A binder for this site on the iron-sulfur cluster repair di-iron protein from Planctomycetia has to cover exposed hydrophobic side chains while accommodating the acidic groups among them. The surface is mostly helical, with a loop contributing tyrosine and cysteines.

Target sequence: MEPDLETSVVDWAIDFPQTVRVFEELQIEYCCGGKSLEYACQQRGLDPSDVLEQLRRSIRAESGDQC

Starting minibinder: SIIERKANQLVEALAGMSREKQKAFIREILSRLLERLKNAKDKSKVVQQLEEKIKAILKDLDNIDLERVRTVIEQVLAALA

Predicted structure:
Amino acid sequence: MEPDLETSVVDWAIDFPQTVRVFEELQIEYCCGGKSLEYACQQRGLDPSDVLEQLRRSIRAESGDQC
Amino acid sequence: SIIERKANQLVEALAGMSREKQKAFIREILSRLLERLKNAKDKSKVVQQLEEKIKAILKDLDNIDLERVRTVIEQVLAALA
Repeated sequence: MEPDLETSVVDWAIDFPQTVRVFEELQIEYCCGGKSLEYACQQRGLDPSDVLEQLRRSIRAESGDQC
Repeated sequence: SIIERKANQLVEALAGMSREKQKAFIREILSRLLERLKNAKDKSKVVQQLEEKIKAILKDLDNIDLERVRTVIEQVLAALA
């Protein structure tokens, strides 16, 4: 299953550690007791759809770099 | 392996963080992994030992050993795979 906006920030980091860099750059907090990516984006005033695409691009970029 | 790479990447990200961020990140990561282990309903001794290792680290976040954290994360991900 691919992660989505309802997946917690911590689950994103565990399953796809390359996303941690995106969370750090966007200053998204991990501390919120398993709150969803969507909730974390809203707390930072970020567009959840834009952040989701950045995360998915980060995952794809790492895979592509190994070619 | 993919699991080994994931554990290494998480710890590399931790190494770049301030002490306060390391404590927060490790707390969330390990707490979530403990939940995943409990939800798997695996009663093996290996899983029980991993749960205890996680709890021990969570009790002493002021003395974080990143290699210990990396090893536990890798072992837990392997057990859940």

The 81-residue binder meets the target through helices 1 and 2. Each variant is made from, and compared with, the best design so far, called the reference. Every structure, gain, loss and unchanged result here is a computational estimate, not a measurement.

## Variant 1: positions 29 and 32

I to V at position 29 with R to A at position 32, both in binder helix 2, is predicted to be neutral. The valine keeps the isoleucine's contact with target I14 and adds target V10. The alanine still meets V10 but gives up the arginine's contact with I14 and its salt bridge to target D11. Neither substitution is kept.

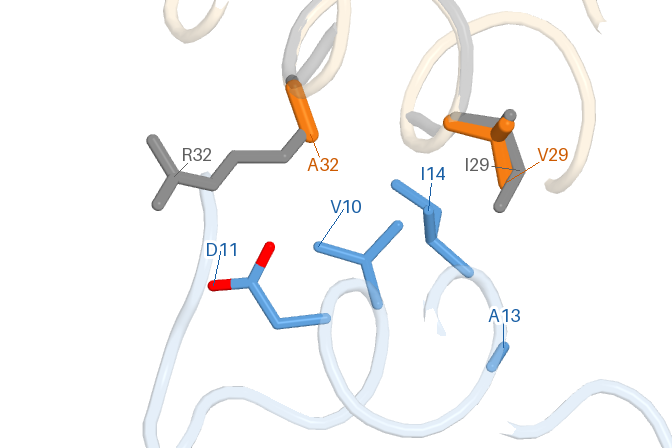
I to V at position 29 and R to A at position 32, with old side chains gray, new ones orange, and target V10, D11, A13 and I14 blue. Dashes in these pictures mark polar contacts in a single prediction; only those that persist from model to model count as bonds in the text.

## Variant 2: position 29

On its own, I to V at position 29 leaves predicted binding about the same, and is not retained. Valine again touches target V10 and I14, so a slightly smaller aliphatic group appears adequate. Comparison with variant 1 suggests that removing the binder's R32 side chain also costs little.

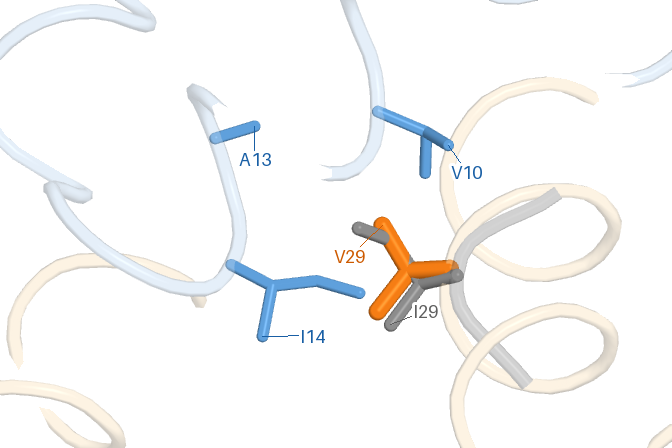
I to V at position 29, beside target V10, A13 and I14.

## Variant 3: positions 13 and 32

Pairing A to F at position 13 with R to A at position 32 has no clear predicted effect. On helix 1, phenylalanine extends the alanine's contact with target V20 to target R21. Position 32 now only grazes target V10, D11 and I14, and binder Q9 loses its hydrogen bond to target E62. The gains and losses may be small or may cancel. The reference stands.

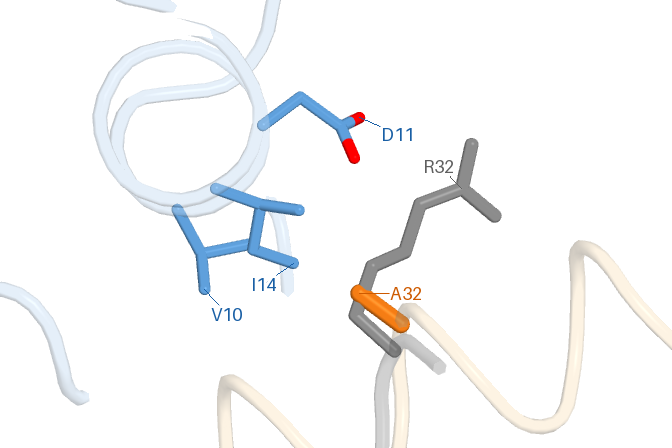
R to A at position 32, with target V10, D11 and I14.

## Variant 4: positions 40 and 58

A to M at position 40 and L to I at position 58 are together predicted to be neutral, and both are dropped. They sit in a binder loop and helix 3, respectively, with no lasting target contact before or after.

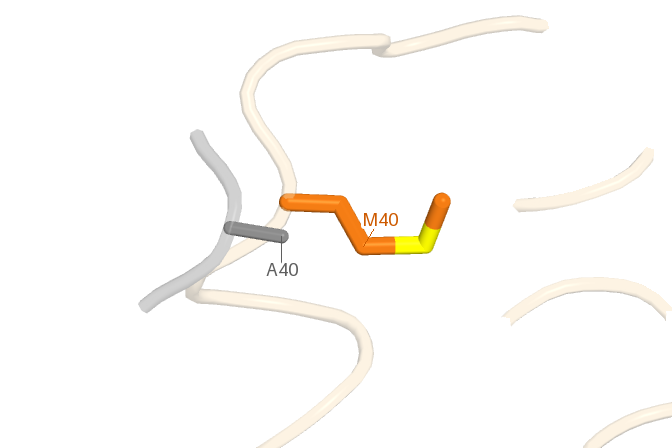
A to M at position 40, with no target residue near enough to draw.

## Variant 5: positions 25 and 32

F to H at position 25 plus R to Y at position 32 is predicted to be strongly deleterious, and is discarded. In the reference, binder F25 lies against target A13, V20 and Y30, while binder R32 pairs with target D11. The variant cannot be placed reliably, so its contacts are unknown. Polar histidine may suit that hydrophobic patch poorly, or tyrosine may not fit where alanine does; the two effects cannot be separated.

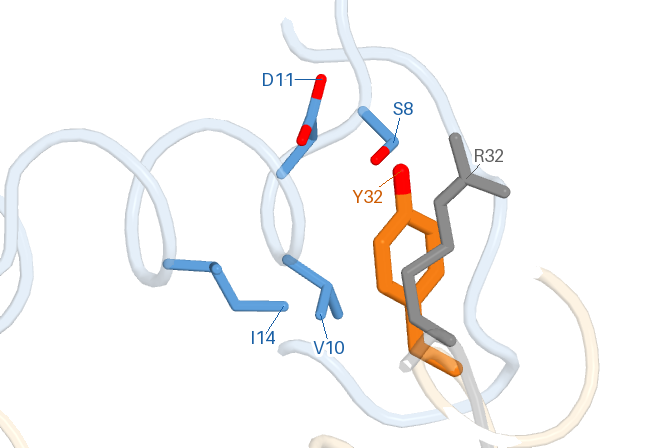
R to Y at position 32, with target S8, V10, D11 and I14.

## Variant 6: position 21

With K to A at position 21, the design is about as likely to bind as the reference, by the model. Shortening this helix 2 lysine removes its salt bridge to target E24 and leaves no persistent contact. The ion pair probably adds little, as is common where water competes for the charges. The lysine stays.

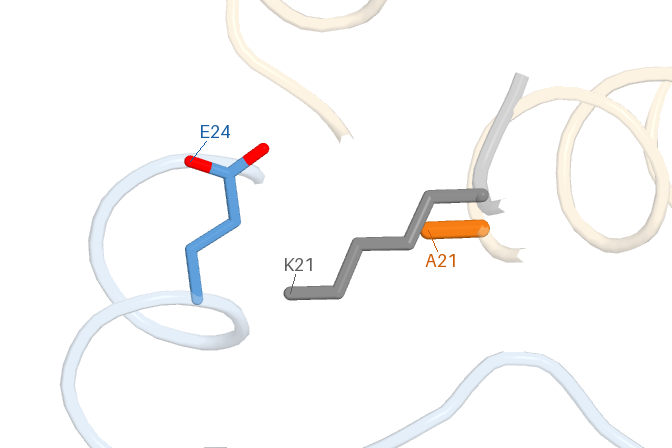
K to A at position 21, opposite target E24.

## Variant 7: positions 28 and 29

The predicted effect of E to Y at position 28 with I to L at position 29 is neutral. Tyrosine keeps the glutamate's contacts with target Y30 and C31 and adds a hydrogen bond to the C31 backbone. Leucine, like isoleucine, rests on target I14. Elsewhere, binder L10 gains target A13 while binder F25 loses target V20. The pair is not carried forward.

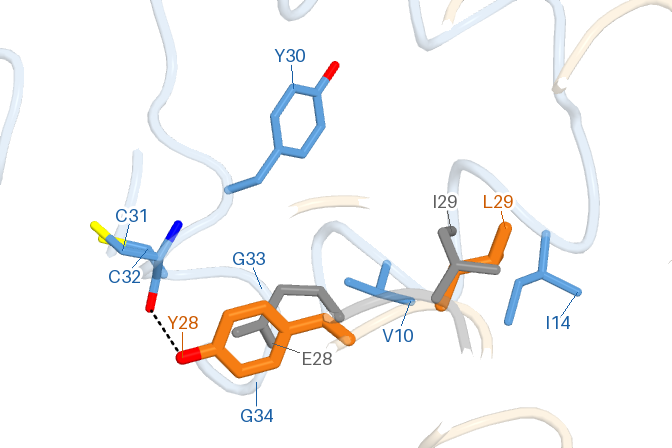
E to Y at position 28 and I to L at position 29, near target V10, I14 and Y30 through G34.

## Variant 8: position 10

L to I at position 10 makes no appreciable difference to predicted binding. Both isomers reach from helix 1 to target P17, suggesting that this contact tolerates either branching pattern. Leucine remains.

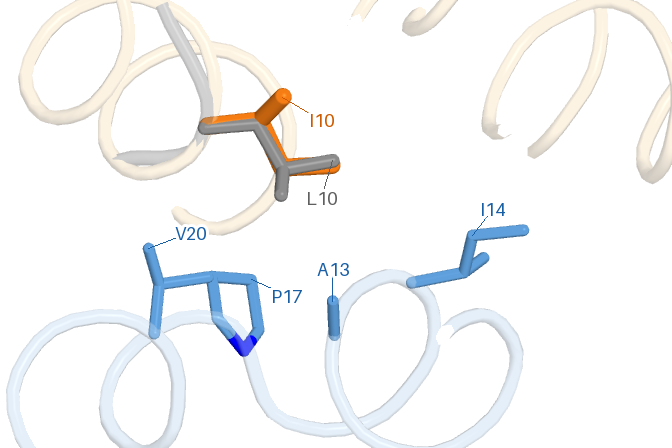
L to I at position 10, with target A13, I14, P17 and V20.

## Variant 9: position 28

E to W at position 28 is predicted to stabilize the complex. Where the helix 2 glutamate meets only loop residues Y30 and C31 of the target, tryptophan spans target V9, V10, A13 and Y30. Its broad ring plausibly buries more nonpolar surface between helix and loop, a reach that the tyrosine of variant 7 lacks. Binder F25 loses touch with target A13, and binder R32 lies less snugly against target D11. This variant becomes the reference.

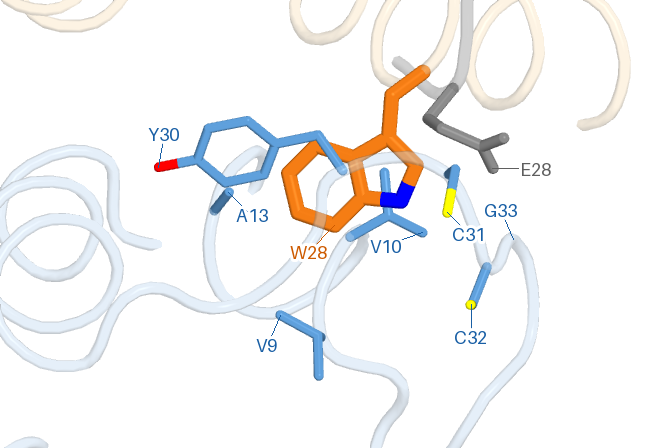
E to W at position 28, among target V9, V10, A13, Y30 and C31.

## Variant 10: positions 14 and 76

L to A at position 14 combined with V to S at position 76 is predicted to boost binding. Neither position, in binder helices 1 and 4 respectively, engages the target consistently before or after. Binder K21 gains a contact with target Y30, but the contacts do not really explain the result, and neither substitution can be credited alone. Both join W28 in the new reference.

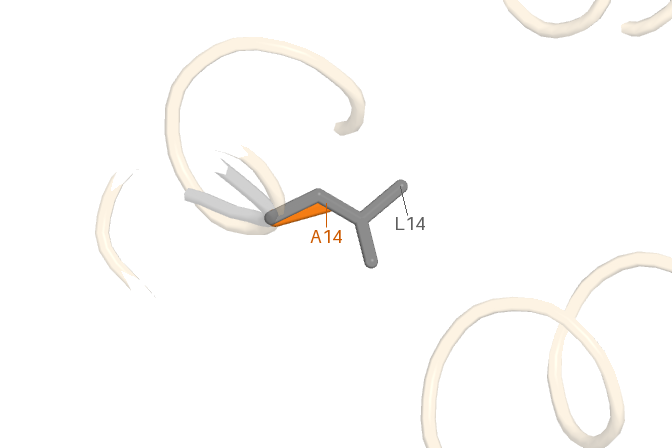
L to A at position 14, with no target residue within drawing range.

## Variant 11: position 9

Q to M at position 9 is predicted to be neutral. The helix 1 side chain stays on target P17 and trades a hydrogen bond to target E62 for contact with target Q18, apparently an even exchange. Glutamine is retained.

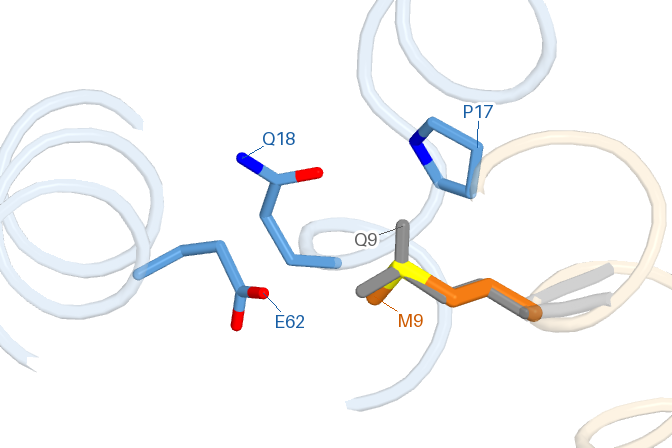
Q to M at position 9, beside target P17, Q18 and E62.

## Variant 12: position 5

Predicted binding is essentially unchanged by R to K at position 5, in helix 1. Lysine forms a salt bridge with target E62, which arginine only brushes. As in variant 6, an ion pair seems to count for little, and the substitution is not adopted.

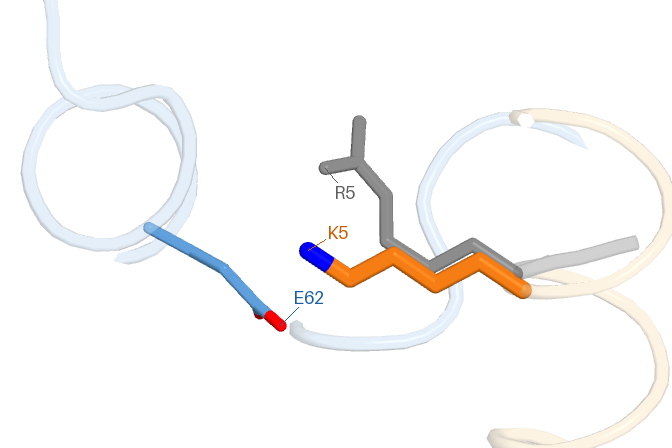
R to K at position 5, next to target E62.

## Variant 13: positions 9 and 28

Q to M at position 9 with W to A at position 28 is predicted to diminish binding. Methionine behaves as in variant 11. The reference tryptophan covers target V9, V10, A13, Y30 and C31, whereas alanine reaches only Y30, and binder M17 loses its own contact with that tyrosine. Since the methionine alone is neutral, the missing ring is the likely cause. The reference is unchanged.

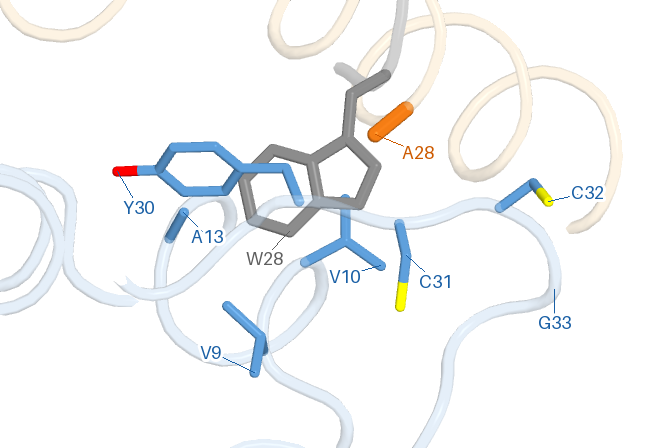
W to A at position 28, with target V9, V10, A13, Y30 and C31.

## Variant 14: positions 9 and 77

Q to V at position 9 and L to Y at position 77 make the design far less likely to bind, by the model. Valine touches target P17 and V20 but cannot keep the hydrogen bond to target E62. In helix 4, tyrosine hydrogen-bonds to the backbone of target I14, a residue that leucine scarcely reaches. The binder shifts: its A13 leaves target V20, and its K21 moves from target E24 and Y30 to E29 and C31. The bulkier tyrosine may force this movement, although valine could contribute. Both are discarded.

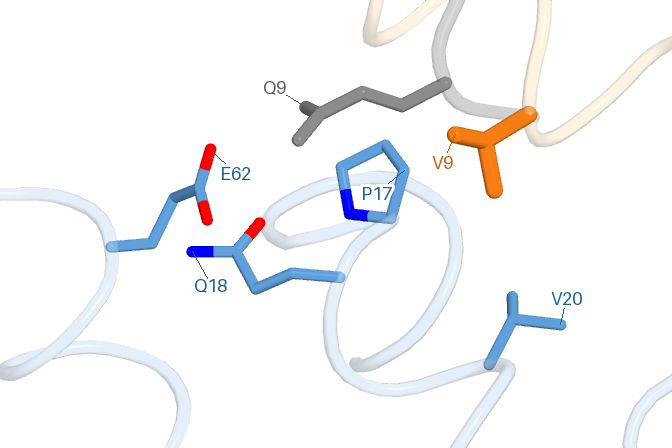
Q to V at position 9, with target P17, Q18, V20 and E62.

## Variant 15: positions 6 and 36

For K to V at position 6 with R to N at position 36, the predicted effect is strongly negative. In the reference, K6 of binder helix 1 hydrogen-bonds to the backbone of target D15 and lies against target P17, while R36 of helix 2 forms salt bridges with target D11 and D15. The variant yields no trustworthy bound arrangement. Losing both positive charges beside this acidic patch is a plausible cause, though their shares are unknown. Neither substitution is kept.

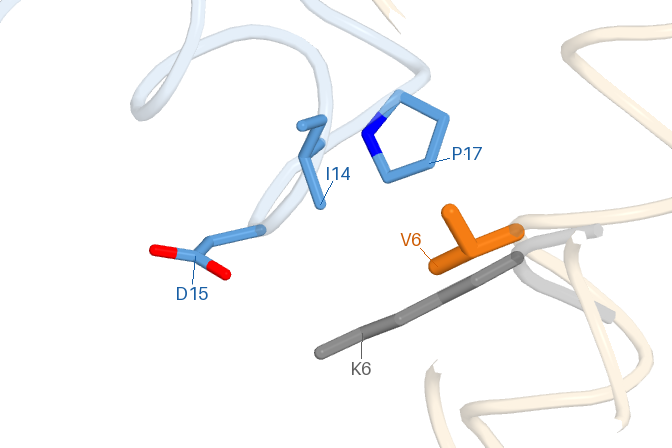
K to V at position 6, with the variant overlaid on the reference pose near target I14, D15 and P17.

## Variant 16: positions 6 and 77

K to A at position 6 plus L to H at position 77 is predicted to destabilize the complex severely, and is set aside. Alanine still touches target P17 but loses the lysine's hold on target D15. Histidine reaches P17 and hydrogen-bonds to the backbone of target I14. Meanwhile, binder Q9 and A13 lose target E62 and V20, respectively. Each substituted position also figures in another strongly deleterious pair, so either could be responsible.

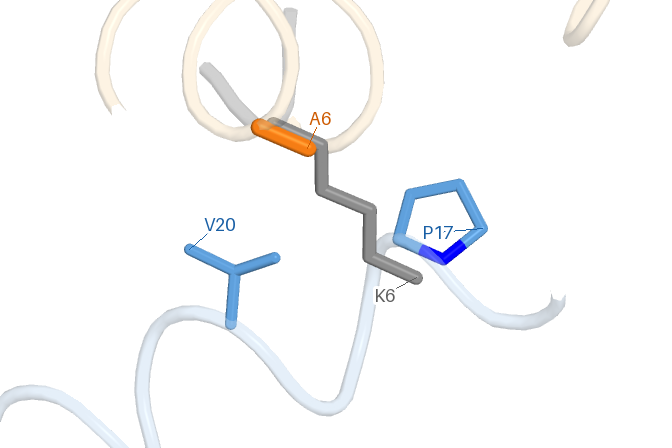
K to A at position 6, with the old binder overlaid on the new pose near target P17 and V20.

## What the predictions favor

The best design overall is variant 10, which is predicted to bind far better than the start. It carries L to A at position 14, E to W at position 28 and V to S at position 76.

Final sequence: SIIERKANQLVEAAAGMSREKQKAFIRWILSRLLERLKNAKDKSKVVQQLEEKIKAILKDLDNIDLERVRTVIEQSLAALA

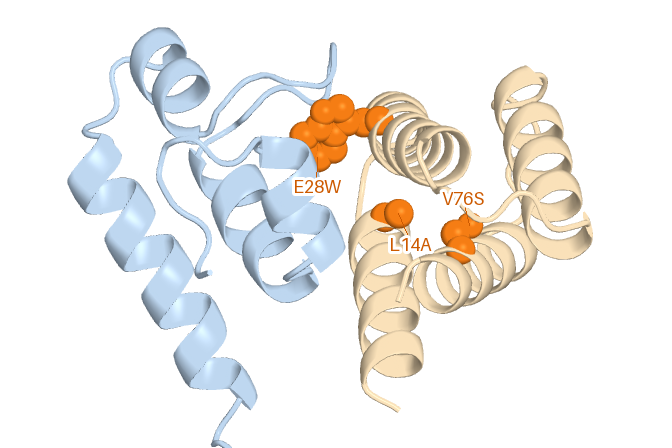
The final complex, with the target pale blue, the binder pale orange and side chains that differ from the start as orange spheres.

The predictions most clearly favor tryptophan at binder position 28, bridging target V9, V10 and A13 to the Y30 loop. Nonpolar binder residues complete the cover: F25 on target V20 and Y30, A13 on V20, L10 on P17, and I29 and L33 on I14. Positions 10 and 29 accept similar aliphatic side chains. Away from the interface, binder A14 and S76 are favored as a pair.

Basic residues at binder positions 6 and 36, facing the target's D11 and D15 patch, look worth preserving, whereas salt bridges from positions 5, 21 and 32 appear optional. The predictions argue against shrinking position 28 to alanine. On the evidence of paired substitutions only, they also disfavor histidine at 25 with tyrosine at 32, small nonpolar residues at 6, and polar aromatic rings at 77.